Biochemist: The target is a DUF2513 domain-containing protein from Enterobacterales: MRIDFEELKRILTIFLDSKDSFITLGDLGFATATGEDEQRLIFHTLLLVENGLISNWRLLTRDPCSIGFVYRGMNIEWRKVPIRLTQDGHDFAMALNRNAVMERIKRELADAPFDLVKDVSKQWLTKLIRDKIGIQ

The starting minibinder is: SDYVEVELSIPREDYENFNPSAFFVFLVMLLPKMLDKFEEAGLIPEGYEVLDDEILEKIAENHEVELEYEETDDEVTYIIRFYPQ

Backbone model:
């Protein structure tokens, strides 16, 4: 599944707009999501968790079980665990809300397959910075 | 003389395994940090609130870029310096 930037923004906005210090996976849409909507929600929420952008109330992150995901055979379910954005999660959300940044990142990721960058990431990142922001 | 410096880290495991989602997050976070540092240095004209290709091109024309890497057991840190020409 490809990264859906609007889904990421939607999920992050739910955290940002909440008046509570903590929410649950249910508040992100897991209480009602089915089919393709559920798969999209799982993929993008796990992306945020694996990058340390969401934590539980004990500040544990990078672990789906600690965030409330439950593996049941071939299904993924969820429990009511208090979760929040980490500081990195807030910084990421603010970055995504800057439309010019989003449009530039979409261009860079659309042109470069992720698997191409594995052995040349330092060189690719250097080239990306120099070529795409006009520095030679 | 004065230069602009931007620093951002990626976990060592993500760098070594070349995790695409971690590099995506890294890029999303890197660009606004660069803009903020340029604003602090007075390189962004007043009234501009978005990343603008024309502004970045002018910065590139007037600066030389140095890229450095620092590695620890836990992280790889990218350090980017923009030196006035």
């Amino acid at each position: 599944m490809r990264i859906d930037f609007e889904e990421l923004k939607r999920i992050l906005t739910i955290f940002l707009d909440s008046k509570d210090s903590f929410i649950t996976l249910g508040d992100l849409g897991f209480a009602t999501a089915t089919g393709e909507d559920e798969q999209r929600l799982i993929f993008h929420t796990l992306l945020l968790v694996e990058n340390g952008l969401i934590s539980n109330w004990r500040l544990l992150t990078r672990d789906p079980c600690s965030i409330g995901f439950v593996y049941r055979g071939m299904n993924i379910e969820w429990r009511k665990v208090p979760i929040r954005l980490t500081q990195d999660g807030h910084d990421f959300a603010m970055a995504l809300n800057r439309n010019a940044v989003m449009e530039r990142i979409k261009r860079e990721l659309a042109d470069a397959p992720f698997d191409l960058v594995k052995d040349v990431s330092k060189q690719w990142l250097t080239k990306l910075i120099r070529d795409k922001i006009g520095i030679q | 003389s004065d230069y602009v410096e931007v620093e951002l880290s990626i976990p060592r495991e993500d760098y070594e395994n070349f995790n695409p989602s971690a590099f995506f997050v890294f890029l999303v976070m890197l660009l606004p940090k660069m803009l903020d540092k340029f604003e602090e240095a007075g390189l962004i004209p007043e009234g501009y609130e978005v990343l603008d290709d024309e502004i970045l091109e002018k910065i590139a024309e007037n600066h030389e870029v140095e890229l450095e890497y620092e590695e620890t057991d836990d992280e790889v840190t990218y350090i980017i310096r923009f030196y006035p020409q």

All structures and binding outcomes here are predictions, untested by experiment.

How does the binder fare with Tyr15Leu/Val25Ser?

Structural biologist: It comes out behind in the prediction, so the start remains our reference, the best design so far. Tyr15 in helix 1 has no steady contact, but Val25 in helix 2 rests against target Asn51 and Phe92. The mutant cannot be placed reliably. Polar serine may suit that aromatic ring poorly, though the replacements are not separated.

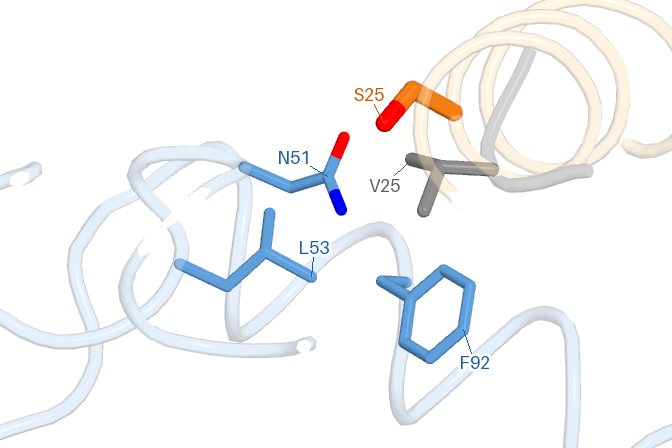
Val25Ser laid onto the earlier pose, with the old side chain gray, the new one orange, and target Asn51, Leu53 and Phe92 blue. These views use one predicted model apiece and draw its polar contacts as dashes; the description keeps to bonds found in a majority of the models.

Biochemist: What about Phe18Gly/Tyr48Leu?

Structural biologist: This mutant comes out far ahead and becomes the reference. Both positions lie in loops. Gly18 only grazes target Lys118, where phenylalanine packed, and Leu48 brushes target Ala100, whereas tyrosine had no steady partner. The binder shifts: Leu31 gains target Trp124, while Leu35 and Glu39 engage target Arg98. Trimming the loops may let helix 2 settle better, but neither replacement can take sole credit.

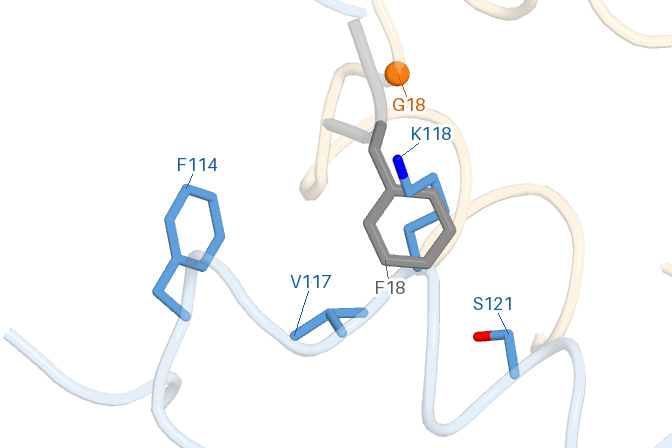
Phe18Gly beside target Phe114, Val117, Lys118 and Ser121.

Biochemist: And Pro11Leu, in strand 1?

Structural biologist: It is ahead in the prediction and is carried forward. Both side chains merely skim target Arg62, and the binder loses Asp14's salt bridge to that residue and backbone hydrogen bonds to target Lys132. The contacts don't explain the gain; leucine may simply fit a strand better than proline.

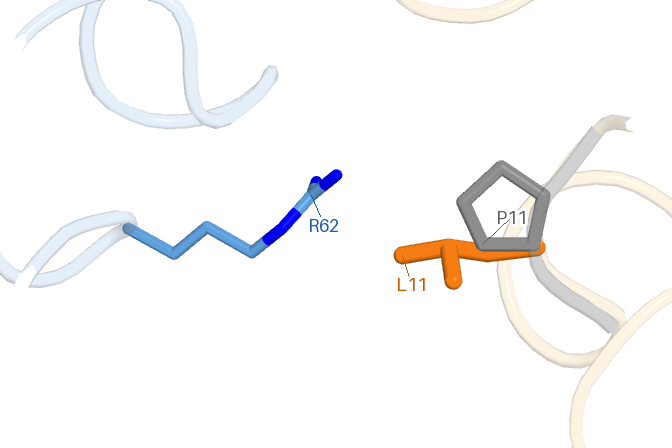
Pro11Leu beside target Arg62.

Biochemist: What does Pro20Trp/Val25Leu do?

Structural biologist: It falls far behind. In the reference's helix 2, Pro20 lies against target Phe114, and Val25 against target Asn51, Leu53 and Phe92. The mutant has no dependable pose. Both replacements add bulk, so crowding is a plausible cause.

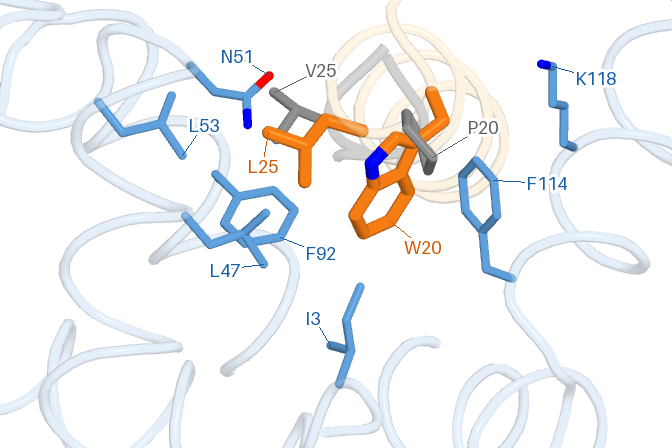
Pro20Trp/Val25Leu with target Asn51, Leu53, Phe92 and Phe114.

Biochemist: How about Ser21Tyr/Glu49Asn?

Structural biologist: The prediction puts it far behind. Ser21 in helix 2 hydrogen-bonds to target Glu50 and Asn51, while loop residue Glu49 bonds to target Asn99 and Ala100 through backbone atoms. No convincing placement emerges for the mutant. Tyrosine may be too large for serine's polar niche, although Asn49 could contribute.

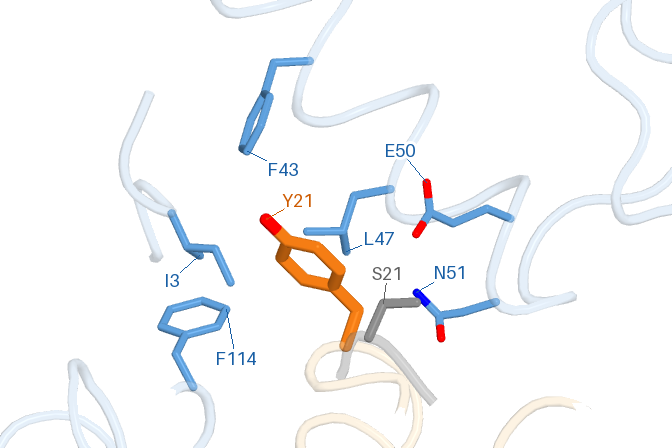
Ser21Tyr among target Leu47, Glu50, Asn51 and Phe114.

Biochemist: What happens with Leu51Phe/Leu56Gly?

Structural biologist: It trails the reference by a wide margin. The backbone hydrogen bond at loop position 51 moves from target Arg104 to Arg98. Position 56 in helix 3 trades glancing contacts with target Arg104, Trp124 and Leu128 for one with Ile133. In the shifted pose, binder Leu27 and Leu31 lose target Ile105. Glycine may loosen helix 3.

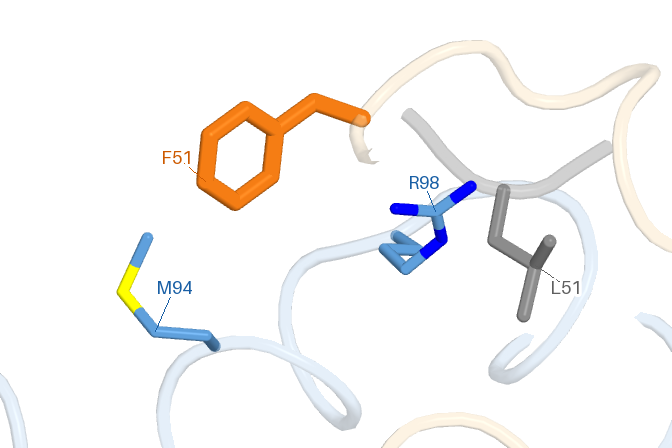
Leu51Phe near target Met94 and Arg98, with the old binder laid onto the new pose.

Biochemist: And Leu27Tyr/Pro45Glu?

Structural biologist: That pair comes out far behind. Leu27 in helix 2 touches target Ile105 and Trp124; tyrosine keeps only Ile105. The binder moves, and its Ser21 loses the hydrogen bond to target Glu50. Loop position 45 has no steady contact either way, but losing proline could alter the fold, so tyrosine cannot be singled out.

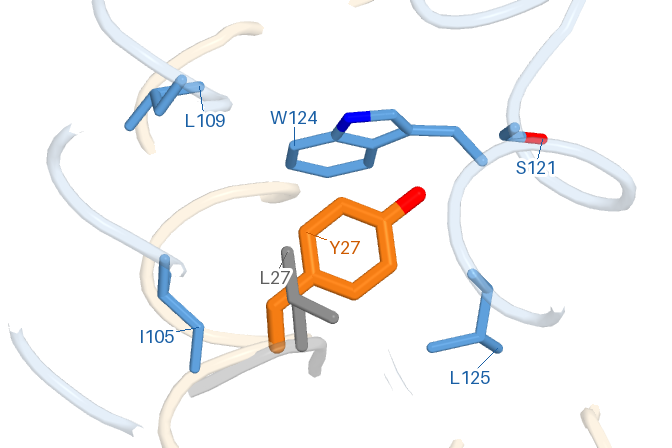
Leu27Tyr near target Ile105, Leu109 and Trp124.

Biochemist: What about Met29Arg, in helix 2?

Structural biologist: This replacement alone puts the binder far behind. Methionine lies against target Asp91 and Phe92, whereas arginine forms a salt bridge with target Asp88. The pose shifts, pulling binder Leu27 and Leu31 off target Ile105. The new charge pair apparently cannot repay the lost packing.

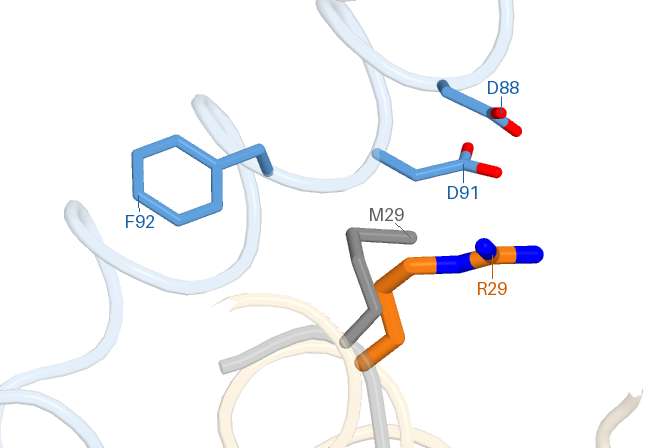
Met29Arg with target Asp88, Asp91 and Phe92.

Biochemist: How does Leu27Thr/Leu56Trp compare?

Structural biologist: It lands far behind in the prediction. Binder Leu27 sat against target Ile105 and Trp124, and binder Leu56 grazed Trp124, but the mutant's placement is too uncertain to assign contacts. Threonine offers less nonpolar surface and suits helices less well, while tryptophan might crowd helix 3. Either could matter.

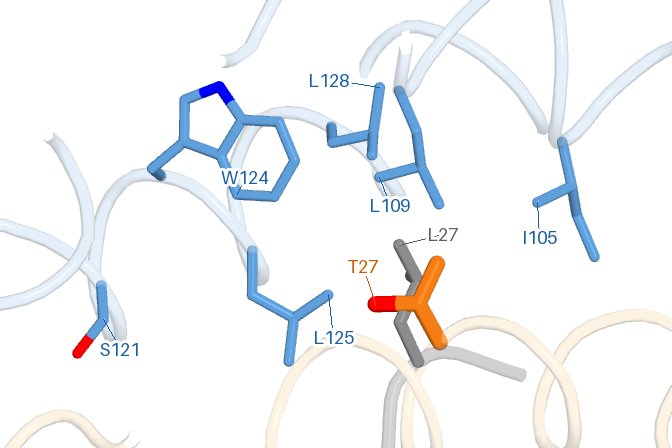
Leu27Thr near target Ile105, Trp124 and Leu128.

Biochemist: And Ala22Lys/Val28Lys, both in helix 2?

Structural biologist: Far behind as well, with no trustworthy pose. Ala22 only brushes target Asn51, but Val28 nestles among target Phe92, Leu96 and Ile105. Burying a charge in that hydrophobic patch is probably costly, though Lys22 may share the blame.

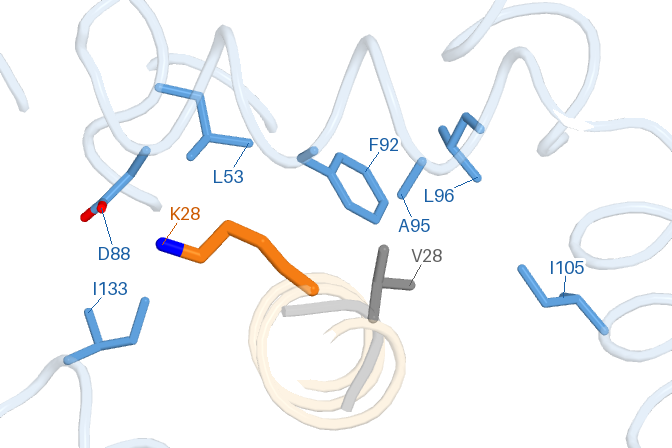
Val28Lys among target Phe92, Ala95, Leu96 and Ile105.

Biochemist: What comes of Leu51Asp/Ala60Trp?

Structural biologist: The mutant comes out behind. Trp60 in helix 3 reaches target Lys132, where alanine had no steady contact. However, position 51 exchanges its backbone hydrogen bond to target Arg104 for faint contacts with Arg98, Asn99 and Ala100. The pose shifts and binder Glu49 loses its bond to target Asn99, suggesting that the loop's anchoring outweighs the added packing.

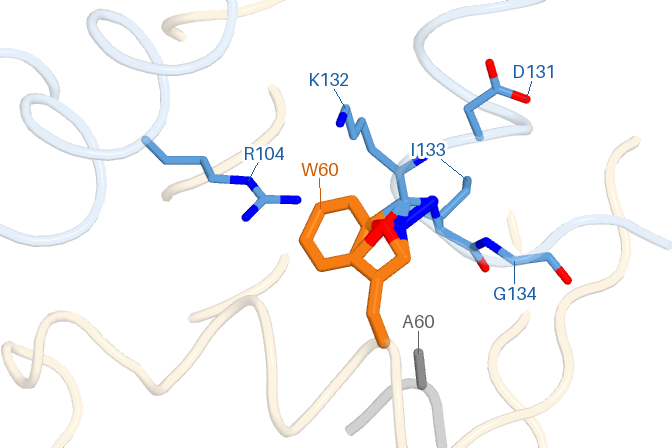
Ala60Trp near target Lys132 and Ile133, with the old binder laid onto the new pose.

Biochemist: What about Leu27Tyr/Pro32Ala?

Structural biologist: It comes out ahead, and both replacements enter the reference. In a shifted pose, Tyr27 gives up target Ile105, keeps Trp124, adds Leu128 and hydrogen-bonds to Arg104 and Glu108. Ala32 retains target Ala95 but loses proline's contacts with Arg98 and Val101. Removing a proline inside helix 2 may ease strain. Tyrosine's opposite outcome alongside Pro45Glu suggests that the accompanying replacement matters.

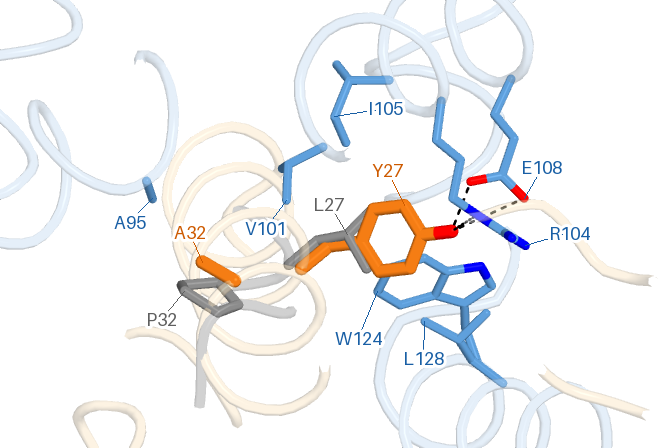
Leu27Tyr/Pro32Ala with target Ala95, Arg104, Glu108 and Trp124.

Biochemist: And Tyr27Arg on its own?

Structural biologist: The prediction is about level, so tyrosine stays. Arginine loses the hydrogen bonds and only skims target Ile105, Leu109 and Trp124. Meanwhile, binder Phe24 gains target Ile105, and binder Glu49 regains its backbone bonds. Either these compensate or tyrosine's hydrogen bonds add little.

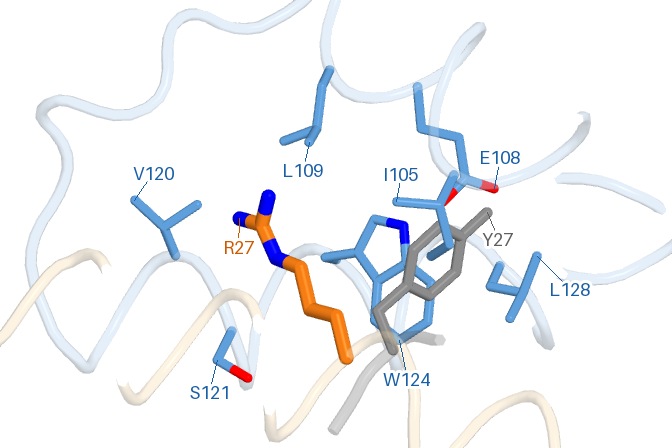
Tyr27Arg near target Ile105, Glu108, Leu109 and Trp124.

Biochemist: How does Tyr27Leu/Tyr69Ile fare?

Structural biologist: It moves ahead and becomes the reference. The restored Leu27 swaps tyrosine's hydrogen bonds for a nonpolar seat on target Trp124, Leu125, Leu128 and Ile129. Ile69 in strand 2 grazes target Thr126, whereas Tyr69 had no steady partner. Binder Phe24 also gains target Leu47 and Ile105. Better hydrophobic fit may explain the gain, but the credit belongs to the pair.

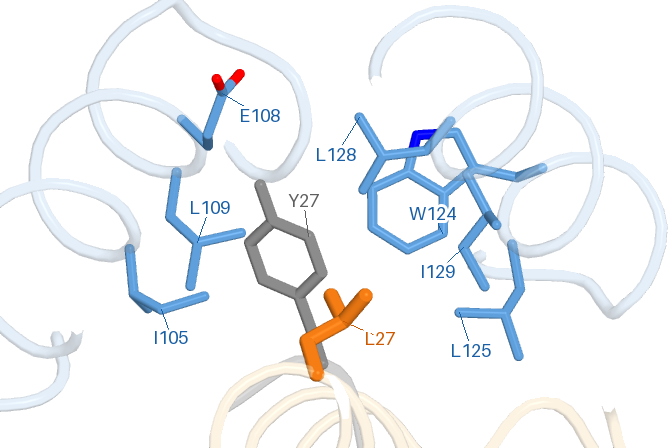
Tyr27Leu with target Trp124, Leu125, Leu128 and Ile129.

Biochemist: What about Leu27Phe/Leu31Ile?

Structural biologist: It roughly ties, leaving the reference unchanged. Phe27 keeps target Trp124 but turns from Leu125, Leu128 and Ile129 toward Ile105, Glu108, Leu109 and Ser121. One helical turn away, Ile31 holds leucine's contacts with target Val101, Arg104 and Ile105 and adds Trp124. This surface seems to accept several hydrophobic shapes.

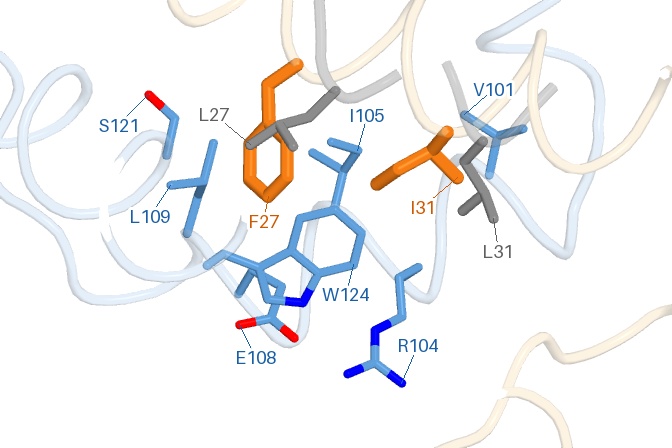
Leu27Phe/Leu31Ile with target Val101, Arg104, Ile105 and Trp124.

Biochemist: And Glu16Gly/Leu67Tyr?

Structural biologist: That one is behind in the prediction. Glycine removes helix 1's salt bridge to target Lys122 and makes no steady contact. In strand 2, position 67 leaves target Arg130 for Lys122 and Thr126, while binder Phe23 loses its contact with Lys122. The missing charge pair, a floppier helix or the larger ring could each contribute.

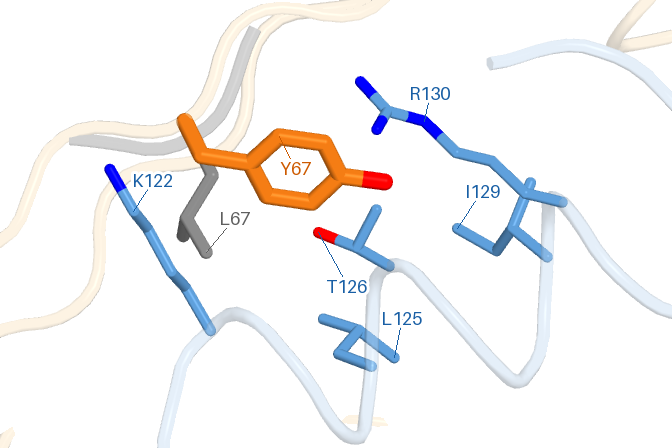
Leu67Tyr near target Lys122, Thr126 and Arg130, with the old binder laid onto the new pose.

Biochemist: What does Ile80Leu do in strand 3?

Structural biologist: It comes out about even and is not kept. Both side chains rest on target Ile133, which appears indifferent to the change in branching.

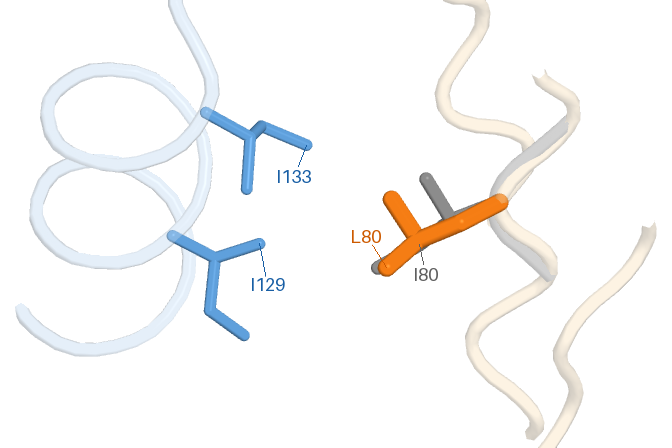
Ile80Leu beside target Ile129 and Ile133.

Biochemist: How about Leu11Ile/Ile80Val?

Structural biologist: Neither clearly ahead nor behind, so the reference stands. Leu11 by now leans on target Arg62, which isoleucine only brushes. Val80 preserves the contact with target Ile133, and binder Met34 joins it there, perhaps offsetting the smaller side chain.

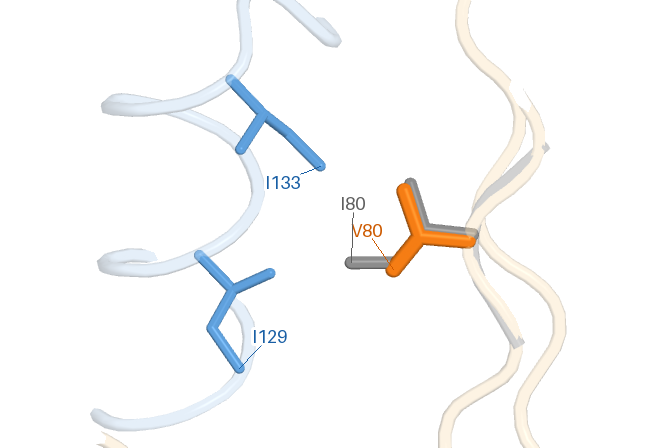
Ile80Val beside target Ile129 and Ile133.

Biochemist: Which design is best overall?

Structural biologist: The one carrying Pro11Leu/Phe18Gly/Pro32Ala/Tyr48Leu/Tyr69Ile, with position 27 back at leucine. It comes out far ahead of the start in the prediction, with a confidently modelled interface: SDYVEVELSILREDYENGNPSAFFVFLVMLLAKMLDKFEEAGLIPEGLEVLDDEILEKIAENHEVELEIEETDDEVTYIIRFYPQ

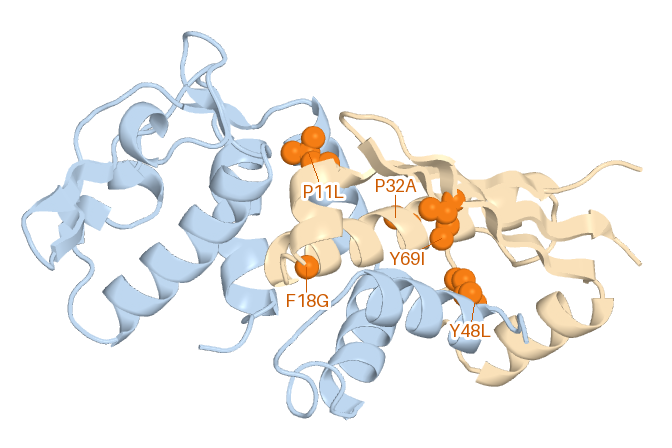
The whole final complex, with the target pale blue, the binder pale orange and side chains that differ from the start as orange spheres.

Biochemist: What does this target want from a binder?

Structural biologist: The predictions favor a largely hydrophobic face on helix 2. Binder Phe24, Val25, Val28 and Met29 gather around target Phe92, Phe23 and Leu27 meet target Trp124 and Leu125, and Leu31 covers target Val101 and Ile105. They favor keeping positions 20, 25 and 28 compact and nonpolar, with a small hydrogen-bonding residue at 21 facing target Glu50 and Asn51. Positions 27 and 80 allow more variety.

Around that core, the favored design has acidic side chains: Glu16 for target Lys122, Asp36 and Glu39 for target Arg98, and Asp53 for target Arg104. It also keeps the backbone hydrogen bonds at binder positions 49 and 51, carries smaller loop residues at 18 and 48, and has no proline at 11 or 32.

The predictions argue against arginine at 29 and, less certainly because the replacements came in pairs, against bulky rings at 20 or 21, serine or leucine at 25, lysine at 28, and glycine at helical positions 16 or 56.